Nanobody design against a thioredoxin-like fold protein

The binder covers a largely hydrophobic surface formed by a strand, the loop that follows it and one face of a helix. The target is a thioredoxin-like fold domain-containing protein from unclassified Paracoccaceae. Every structure here, and every gain, loss or tie, is computed rather than measured.

Target sequence: MRKLIQTTVTAVMIATAQASAAYELIMVEQQGCHYCERWKEEIGPIYPKTDVGMFAPIRMVDITNVDSTPEIAAAVVFTPTFIITDGERELTRMEGYMSEDFFWGVLEMILERETEFKATGR

Starting nanobody: QVQLQESGGGLVQAGGSLRLSCAASGGTISRYLVGWFRQAPGKEREFVAASLPTDRVTYYADSVRGRFTISRDNAKNTVYLEMNSLKPEDTAVYYCAAISRLILMVDSPSIWDFWGQGTQVTVSS

Structure prediction before any mutation:
């Protein structure tokens, strides 16, 4: 007497939600910060127009508000400090500002290492 | 931790050229910000040049811009400083430096974690 047992296999589907990371660049600044003002003059107007700036939009945070900014993982001791987040947590940071070329070079390197960002023309 | 060793210093006539080398061991130099500093007798250590972990972006002190070139050879785990149009005021001990943290105030000696022992460059008139 052959019993056909139909076994219902409950496949546990691990939902692979591909959430798009909402990357941000947090600039921690303060009033009277000389290099913060240089950044705003030299980079600020063009940043949102670049591929980098569209990939990781900038958000300004005053240094007095660091403790109330949950994405920021550690104390900030330089202004400006630029913190790359995935929208929830800090991935890495770069501290200070000296020149435009150094800023873009370091930021592009961070994004290539830590995200799916691909620089145009590579 | 990375260790750095400079070489290639020496005596050169004003207007001459010299290339310094900085050999890295115990770490992969392509992962570091690298820089050159110099110190003349009785003076503070001063910034000369810096390069990103890639060799696409460099920064120079005004006193050497256009005369000196920092470069890398990642296959040899080595950083170079090519010095052209040398002047007596370039006479100093030259130091190679590295840091893995992304601190962009590269002209400050205090941010650099790893230093070589230095190599003497003497430019005679």
């Amino acid at each position: 007497m052959r019993k056909l047992i139909q076994t219902t296999v409950t496949a546990v589907m691990i939902a692979t939600a591909q959430a798009s990371a909402a990357y941000e660049l947090i600039m921690v600044e303060q009033q009277g910060c000389h290099y913060c003002e240089r950044w705003k003059e030299e980079i600020g107007p063009i940043y949102p127009k670049t591929d980098v700036g569209m990939f990781a939009p900038i958000r300004m945070v005053d240094i007095t508000n660091v403790d109330s900014t949950p994405e920021i993982a550690a104390a900030v001791v330089f202004t400006p400090t630029f913190i790359i987040t995935d929208g929830e947590r800090e991935l890495t940071r770069m501290e200070g500002y000296m020149s435009e070329d150094f800023f873009w070079g370091v930021l592009e390197m961070i994004l290539e290492r830590e995200t799916e960002f691909k620089a145009t023309g590579r | 931790q990375v260790q750095l060793q400079e070489s290639g210093g020496g005596l050169v006539q004003a207007g001459g050229s010299l290339r310094l080398s900085c050999a890295a061991s115990g770490g992969t130099i392509s992962r570091y910000l690298v820089g050159w500093f110099r110190q003349a007798p009785g003076k503070e250590r001063e910034f000369v040049a810096a390069s990103l972990p890639t060799d696409r972006v460099t920064y120079y002190a005004d006193s050497v811009r256009g005369r000196f070139t920092i470069s890398r050879d990642n296959a040899k785990n080595t950083v170079y400083l090519e010095m052209n149009s040398l002047k007596p005021e370039d006479t100093a001990v030259y130091y190679c430096a590295a840091i893995s943290r992304l601190i962009l105030m590269v002209d400050s000696p205090s941010i650099w974690d790893f230093w070589g022992q230095g190599t003497q460059v003497t430019v005679s008139s």

Numbering is sequential along each chain, with no antibody scheme. Edits are always in the binder, and each design is built from, and compared with, the best design so far.

1. Problem: The binder's V57, in CDR2, rests on target D101 and F102. Hypothetically, would V57P make binding worse or better? Solution: Neither, by prediction, so valine stays. Proline touches the same residues, probably because it is similarly small and nonpolar.

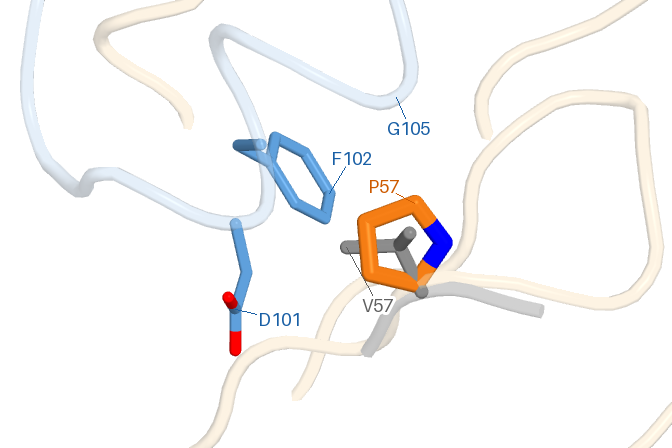
V57P near target D101, F102 and G105, with the old side chain gray, the new one orange and target residues blue. Here and below, any dashes link polar atoms that lie close in one sampled model; a bond that most other predictions lack is treated as absent in the text.

2. Problem: In CDR2, S51 has no steady contact and L52 touches target F102, G105 and V106. In CDR3, L102 meets target M94, V106, M109 and I110, and its backbone hydrogen-bonds to E95's. Does S51P+L52F+L102V improve predicted binding? Solution: No, it worsens it. P51 stays off the target, F52 trades G105 for M109, and V102 loses V106 and M109. Contacts gained elsewhere apparently cannot compensate, though no single edit can be blamed.

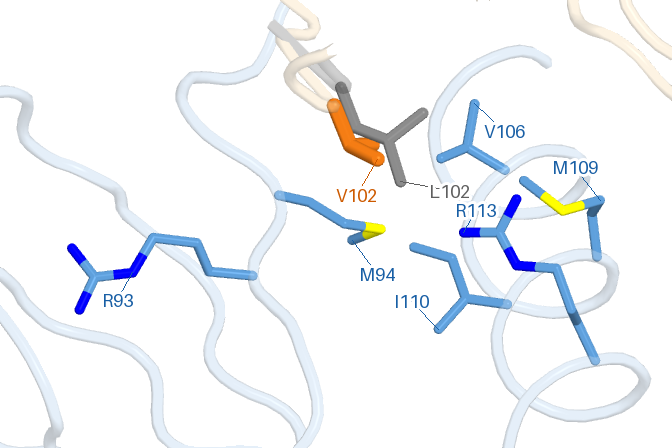
L102V beside target M94, V106, M109 and I110.

3. Problem: Binder L102 lies between the target's strand and helix. Does L102V alone leave binding unchanged? Solution: No, predicted binding goes down. Valine keeps only target M94, and the backbone hydrogen bond to E95 is lost. The shorter side chain probably underfills this hydrophobic site.

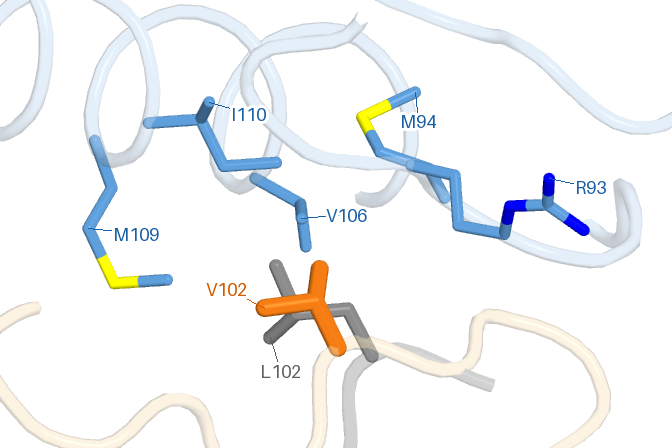
L102V with target M94, V106, M109 and I110.

4. Problem: Binder A50 and T58, in CDR2, graze target F102, while R101 in CDR3 forms a salt bridge with target E95. Would A50G+T58Y+R101F be a gain or a loss? Solution: A large predicted loss, with no reliable placement on the target. Phenylalanine cannot form the salt bridge, but the other edits may also contribute.

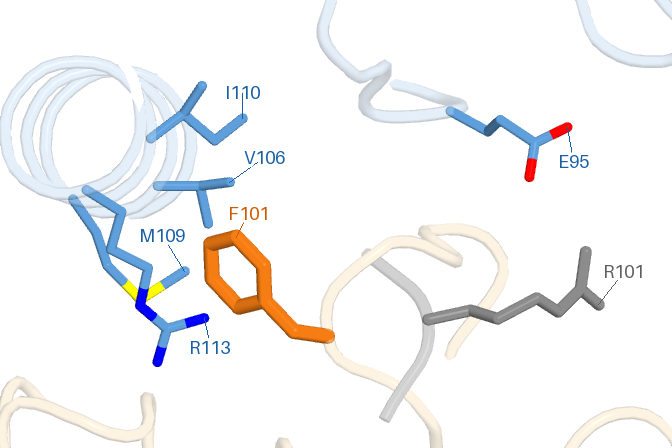
R101F near target E95, with the variant overlaid on the earlier design's pose.

5. Problem: Binder L102 still touches target M94, V106, M109 and I110. What happens if we go with L102I? Solution: Predicted binding improves, making this the best design so far. Isoleucine keeps M94, I110 and the E95 backbone bond. Binder L52 shifts from target G105 to M109, and binder L104 gains target Y97. Leucine's bulk with different branching may seat the loop better, although the contacts alone do not explain the gain.

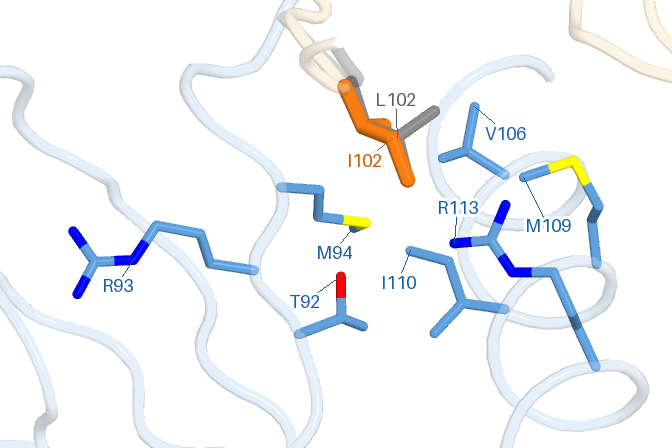
L102I among target M94, V106, M109 and I110.

6. Problem: Binder L52 lies against target F102, V106 and M109, binder P53 against M109, and CDR3's I103 against E95. Predict the direction in which L52M+P53Y+I103S shifts affinity. Solution: Upward; predicted affinity rises, and all three edits carry forward. M52 keeps leucine's partners, Y53 adds target R113, and S103 only brushes E95. Binder V57 also gains target V106 and M109, and binder M105 gains Y35. Broader helix coverage may help, but the credit cannot be divided.

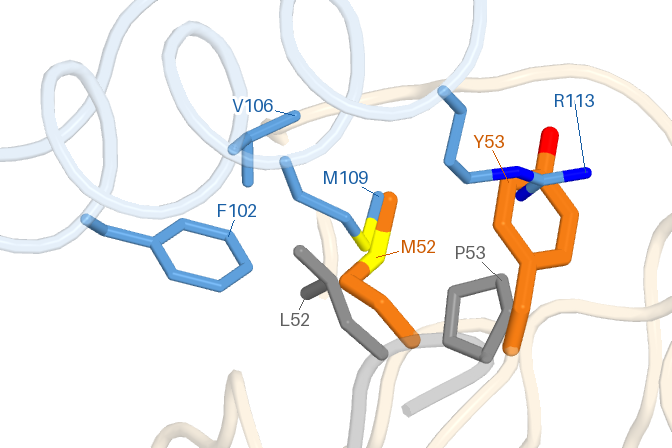
L52M and P53Y against target F102, V106, M109 and R113.

7. Problem: The binder's P109, in CDR3, has no steady target contact. Would P109A make predicted binding worse or better? Solution: Neither, and proline stays. Alanine also sits off the interface, and the loop apparently tolerates losing proline's rigidity.

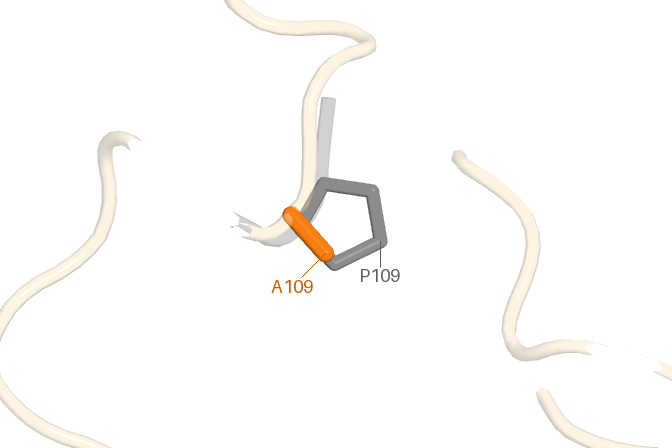
P109A, with no target residue close enough to draw.

8. Problem: Binder T58 only skims target F102. Does T58L improve binding? Solution: No, it is predicted to make binding worse. Leucine makes no steady contact. So faint a lost contact explains little; threonine may instead support the shape of CDR2.

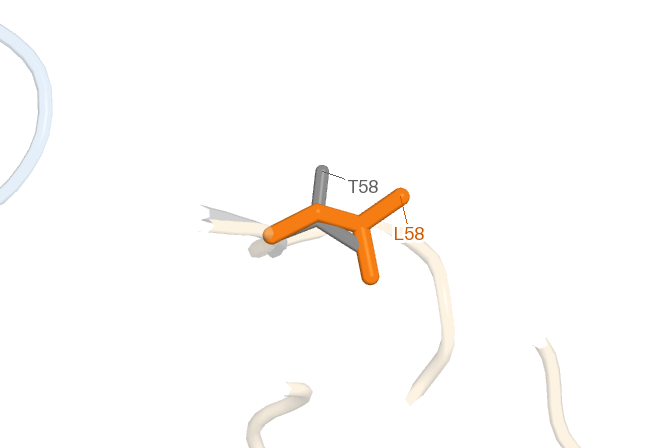
T58L, with no target residue within drawing range.

9. Problem: Binder D107, in CDR3, touches target M98. Does D107E leave predicted binding unchanged? Solution: Yes, roughly, so aspartate stays. Glutamate keeps the charge and the contact, suggesting room for a longer side chain.

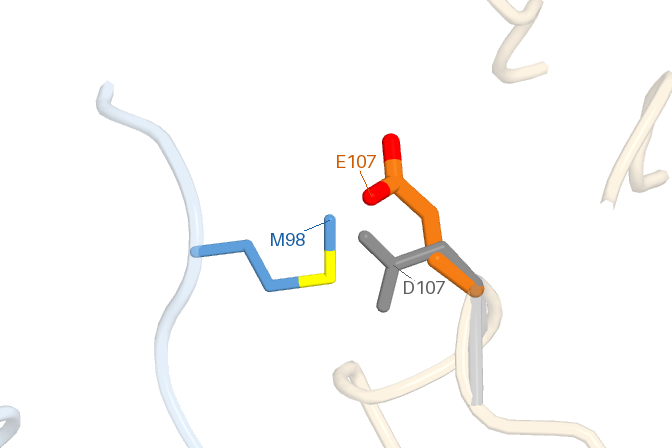
D107E next to target M98.

10. Problem: Binder Y53 covers target M109 and R113, binder S103 brushes E95, and binder D107 meets M98. Would Y53L+S103L+D107Y be a gain or a loss? Solution: A predicted loss. L103 presses on E95 and Y107 keeps M98, but L53 misses R113 and binder L104 loses target Y97. An aromatic ring can lie along arginine, so removing it is one plausible cause.

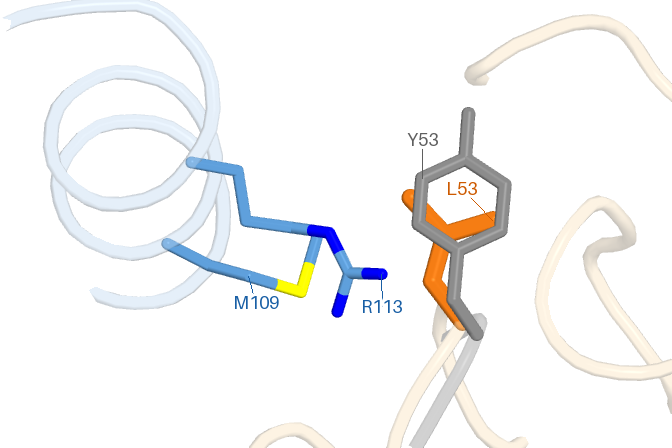
Y53L beside target M109 and R113.

11. Problem: Binder T58 grazes target F102, its neighbor Y59 lies on target M98 and F102, and binder R101 pairs with E95. What happens with T58M+Y59L+R101Y? Solution: Predicted binding gets weaker. M58 and L59 keep the same partners, but Y101 touches E95 without a salt bridge. Binder V57 also loses target V106, and binder M105 loses M98. The missing charge pair may matter, though it is not tested alone.

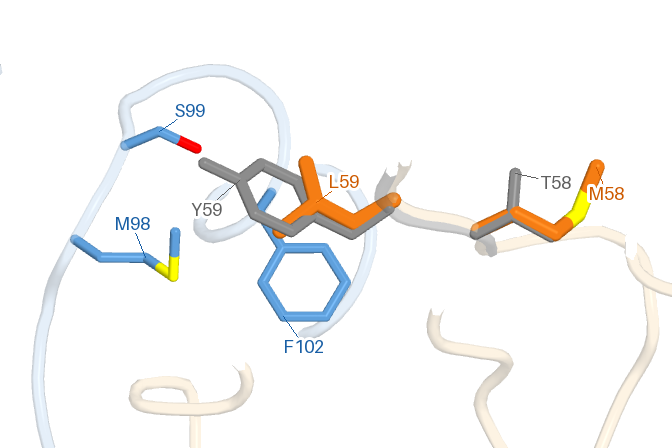
Y59L and T58M near target M98, S99 and F102.

12. Problem: The binder's V106, in CDR3, sits against target M98 and F102. Predict the direction in which V106A shifts affinity. Solution: Sharply downward, by prediction. Alanine reaches only F102, and binder M105 also loses M98. Valine's methyl groups probably fill a hydrophobic gap that alanine leaves open.

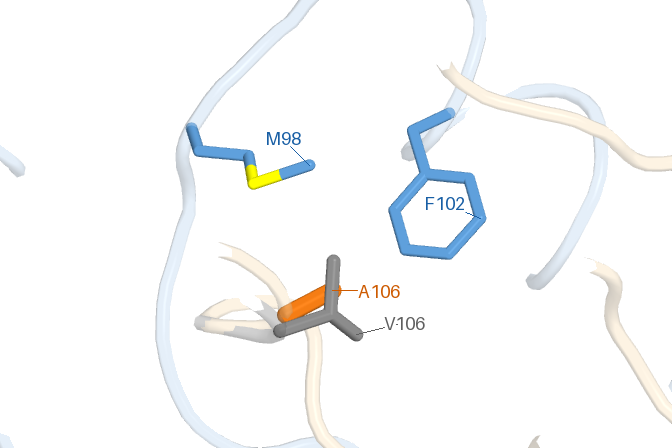
V106A beside target M98 and F102.

13. Problem: Binder L104, in CDR3, nestles among target M94, G96, Y97, F102, F103 and V106, with a backbone hydrogen bond to E95. Would L104F make binding worse or better? Solution: Worse, in the prediction. Every contact persists, so lost partners are not the explanation. The larger, flat ring may fit this enclosed site poorly.

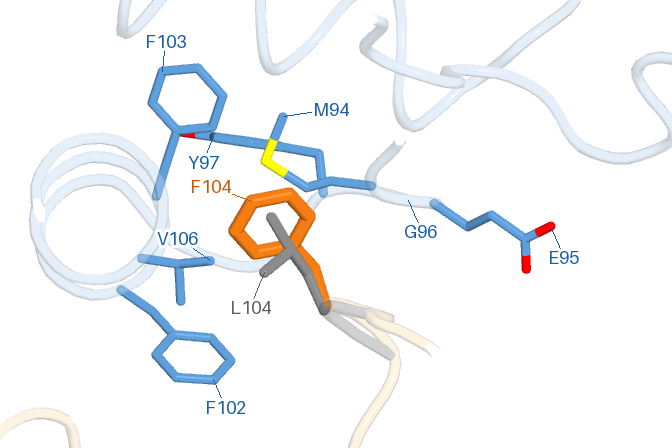
L104F surrounded by target M94, G96, Y97, F102, F103 and V106.

14. Problem: Binder V57 now lies on target F102, G105, V106 and M109. Does V57S improve binding? Solution: No, predicted binding is far worse. Serine hydrogen-bonds to the G105 backbone but gives up the packing. Since proline was tolerated earlier, nonpolar bulk seems to be what this helix face needs.

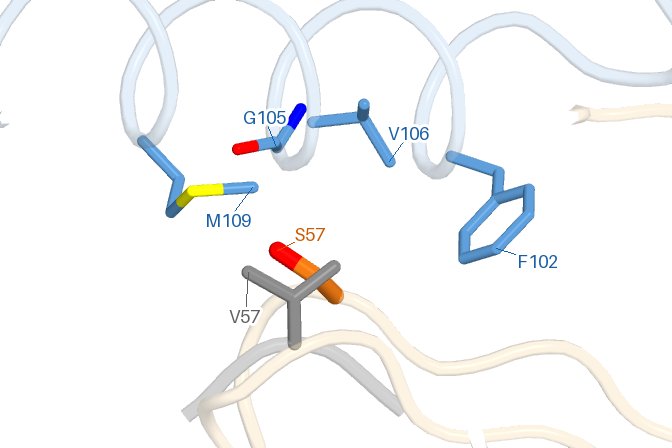
V57S against target F102, G105, V106 and M109.

15. Problem: Binder Y53 touches target M109 and R113, binder R101 pairs with E95, and binder S103 brushes E95. Does Y53N+R101K+S103G leave binding unchanged? Solution: No, predicted binding falls steeply, and no dependable pose emerges. Lysine keeps the positive charge, yet that is not enough here. The lost ring, lysine's shorter reach or glycine's flexibility could each contribute.

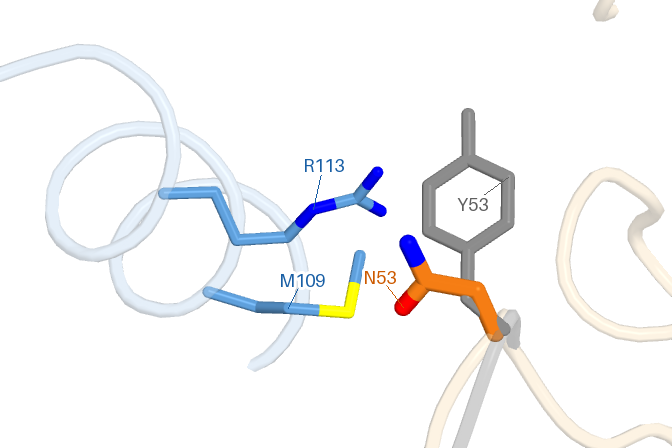
Y53N near target M109 and R113, with the variant overlaid on the earlier design's pose.

16. Problem: Binder Y59 and V106 both touch target M98 and F102, while binder I102 meets target M94, I110 and the E95 backbone. Would Y59H+I102L+V106E be a gain or a loss? Solution: A large predicted loss. L102 keeps isoleucine's contacts, but H59 and E106 both lose M98. New hydrogen bonds, from E106 to target S99 and from binder L104 to the M98 backbone, do not rescue it. Charge in a hydrophobic site is a likely cost, and I102L also reverses an earlier gain.

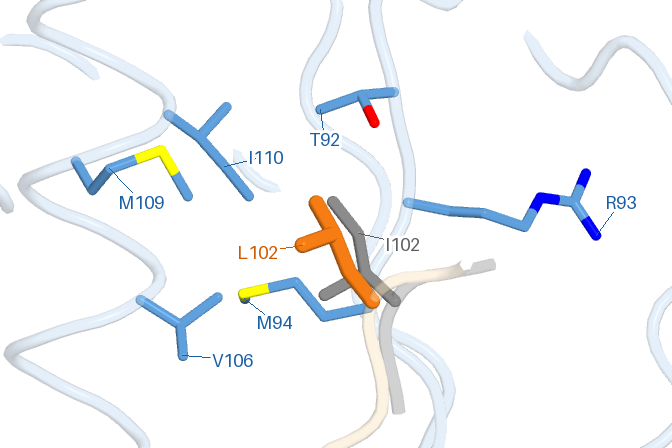
I102L among target M94, V106, M109 and I110.

17. Problem: Binder L33, in CDR1, touched target F102 at the start but now has no steady contact. What happens if we go with L33Q? Solution: Predicted binding improves, and the edit is kept. Glutamine makes no steady contact either, so the contacts offer no explanation; it may influence the neighboring loops.

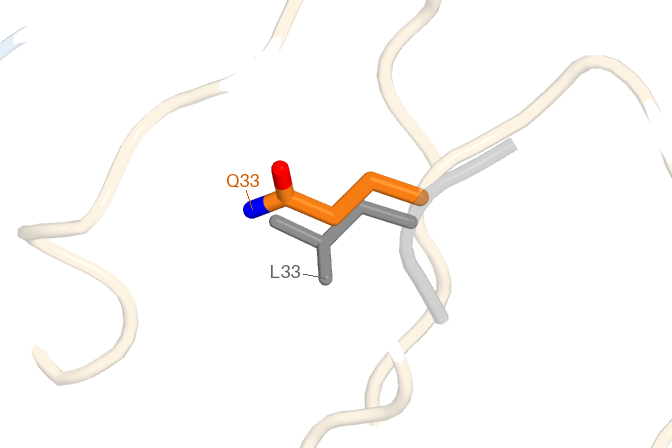
L33Q, with no target residue close enough to draw.

The best design overall is design 17, carrying L33Q+L52M+P53Y+L102I+I103S. It is predicted to bind far better than the start, with a confidently modelled interface.

Final sequence: QVQLQESGGGLVQAGGSLRLSCAASGGTISRYQVGWFRQAPGKEREFVAASMYTDRVTYYADSVRGRFTISRDNAKNTVYLEMNSLKPEDTAVYYCAAISRISLMVDSPSIWDFWGQGTQVTVSS

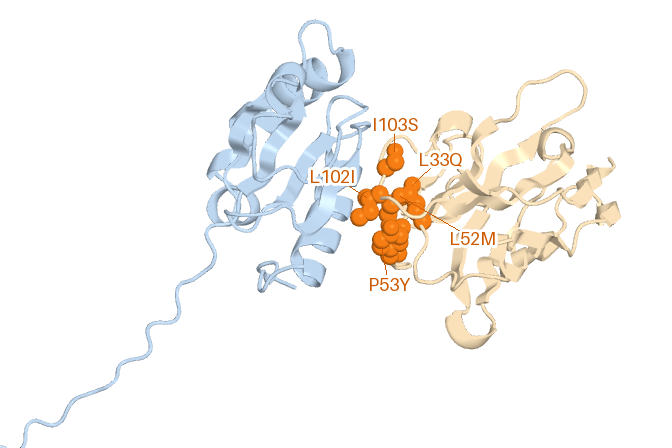
The final complex, with the target pale blue, the binder pale orange and side chains that differ from the start as orange spheres.

Against this target, the predictions favor closely fitted hydrophobic side chains. In CDR3, binder positions 102 and 104 hydrogen-bond through their backbones to target E95. Isoleucine suits 102, against target M94 and I110, and leucine suits the enclosed site at 104. Binder M105 covers the target's loop, and valine is favored at binder 106, beside target F102. Binder R101 pairs with target E95; every design replacing it fares worse, though always with other edits present.

In CDR2, the predictions favor a small nonpolar residue at 57 against the helix, and threonine at 58. Binder M52 on the helix, Y53 on target R113 and Y59 on target M98 and F102 belong to the best combination, without being tested singly. Glutamine is favored over leucine at 33 in CDR1.

The predictions argue against shrinking binder 102 or 106, putting an aromatic ring at 104, and trading hydrophobic packing for a hydrogen bond at 57 or, probably, 106.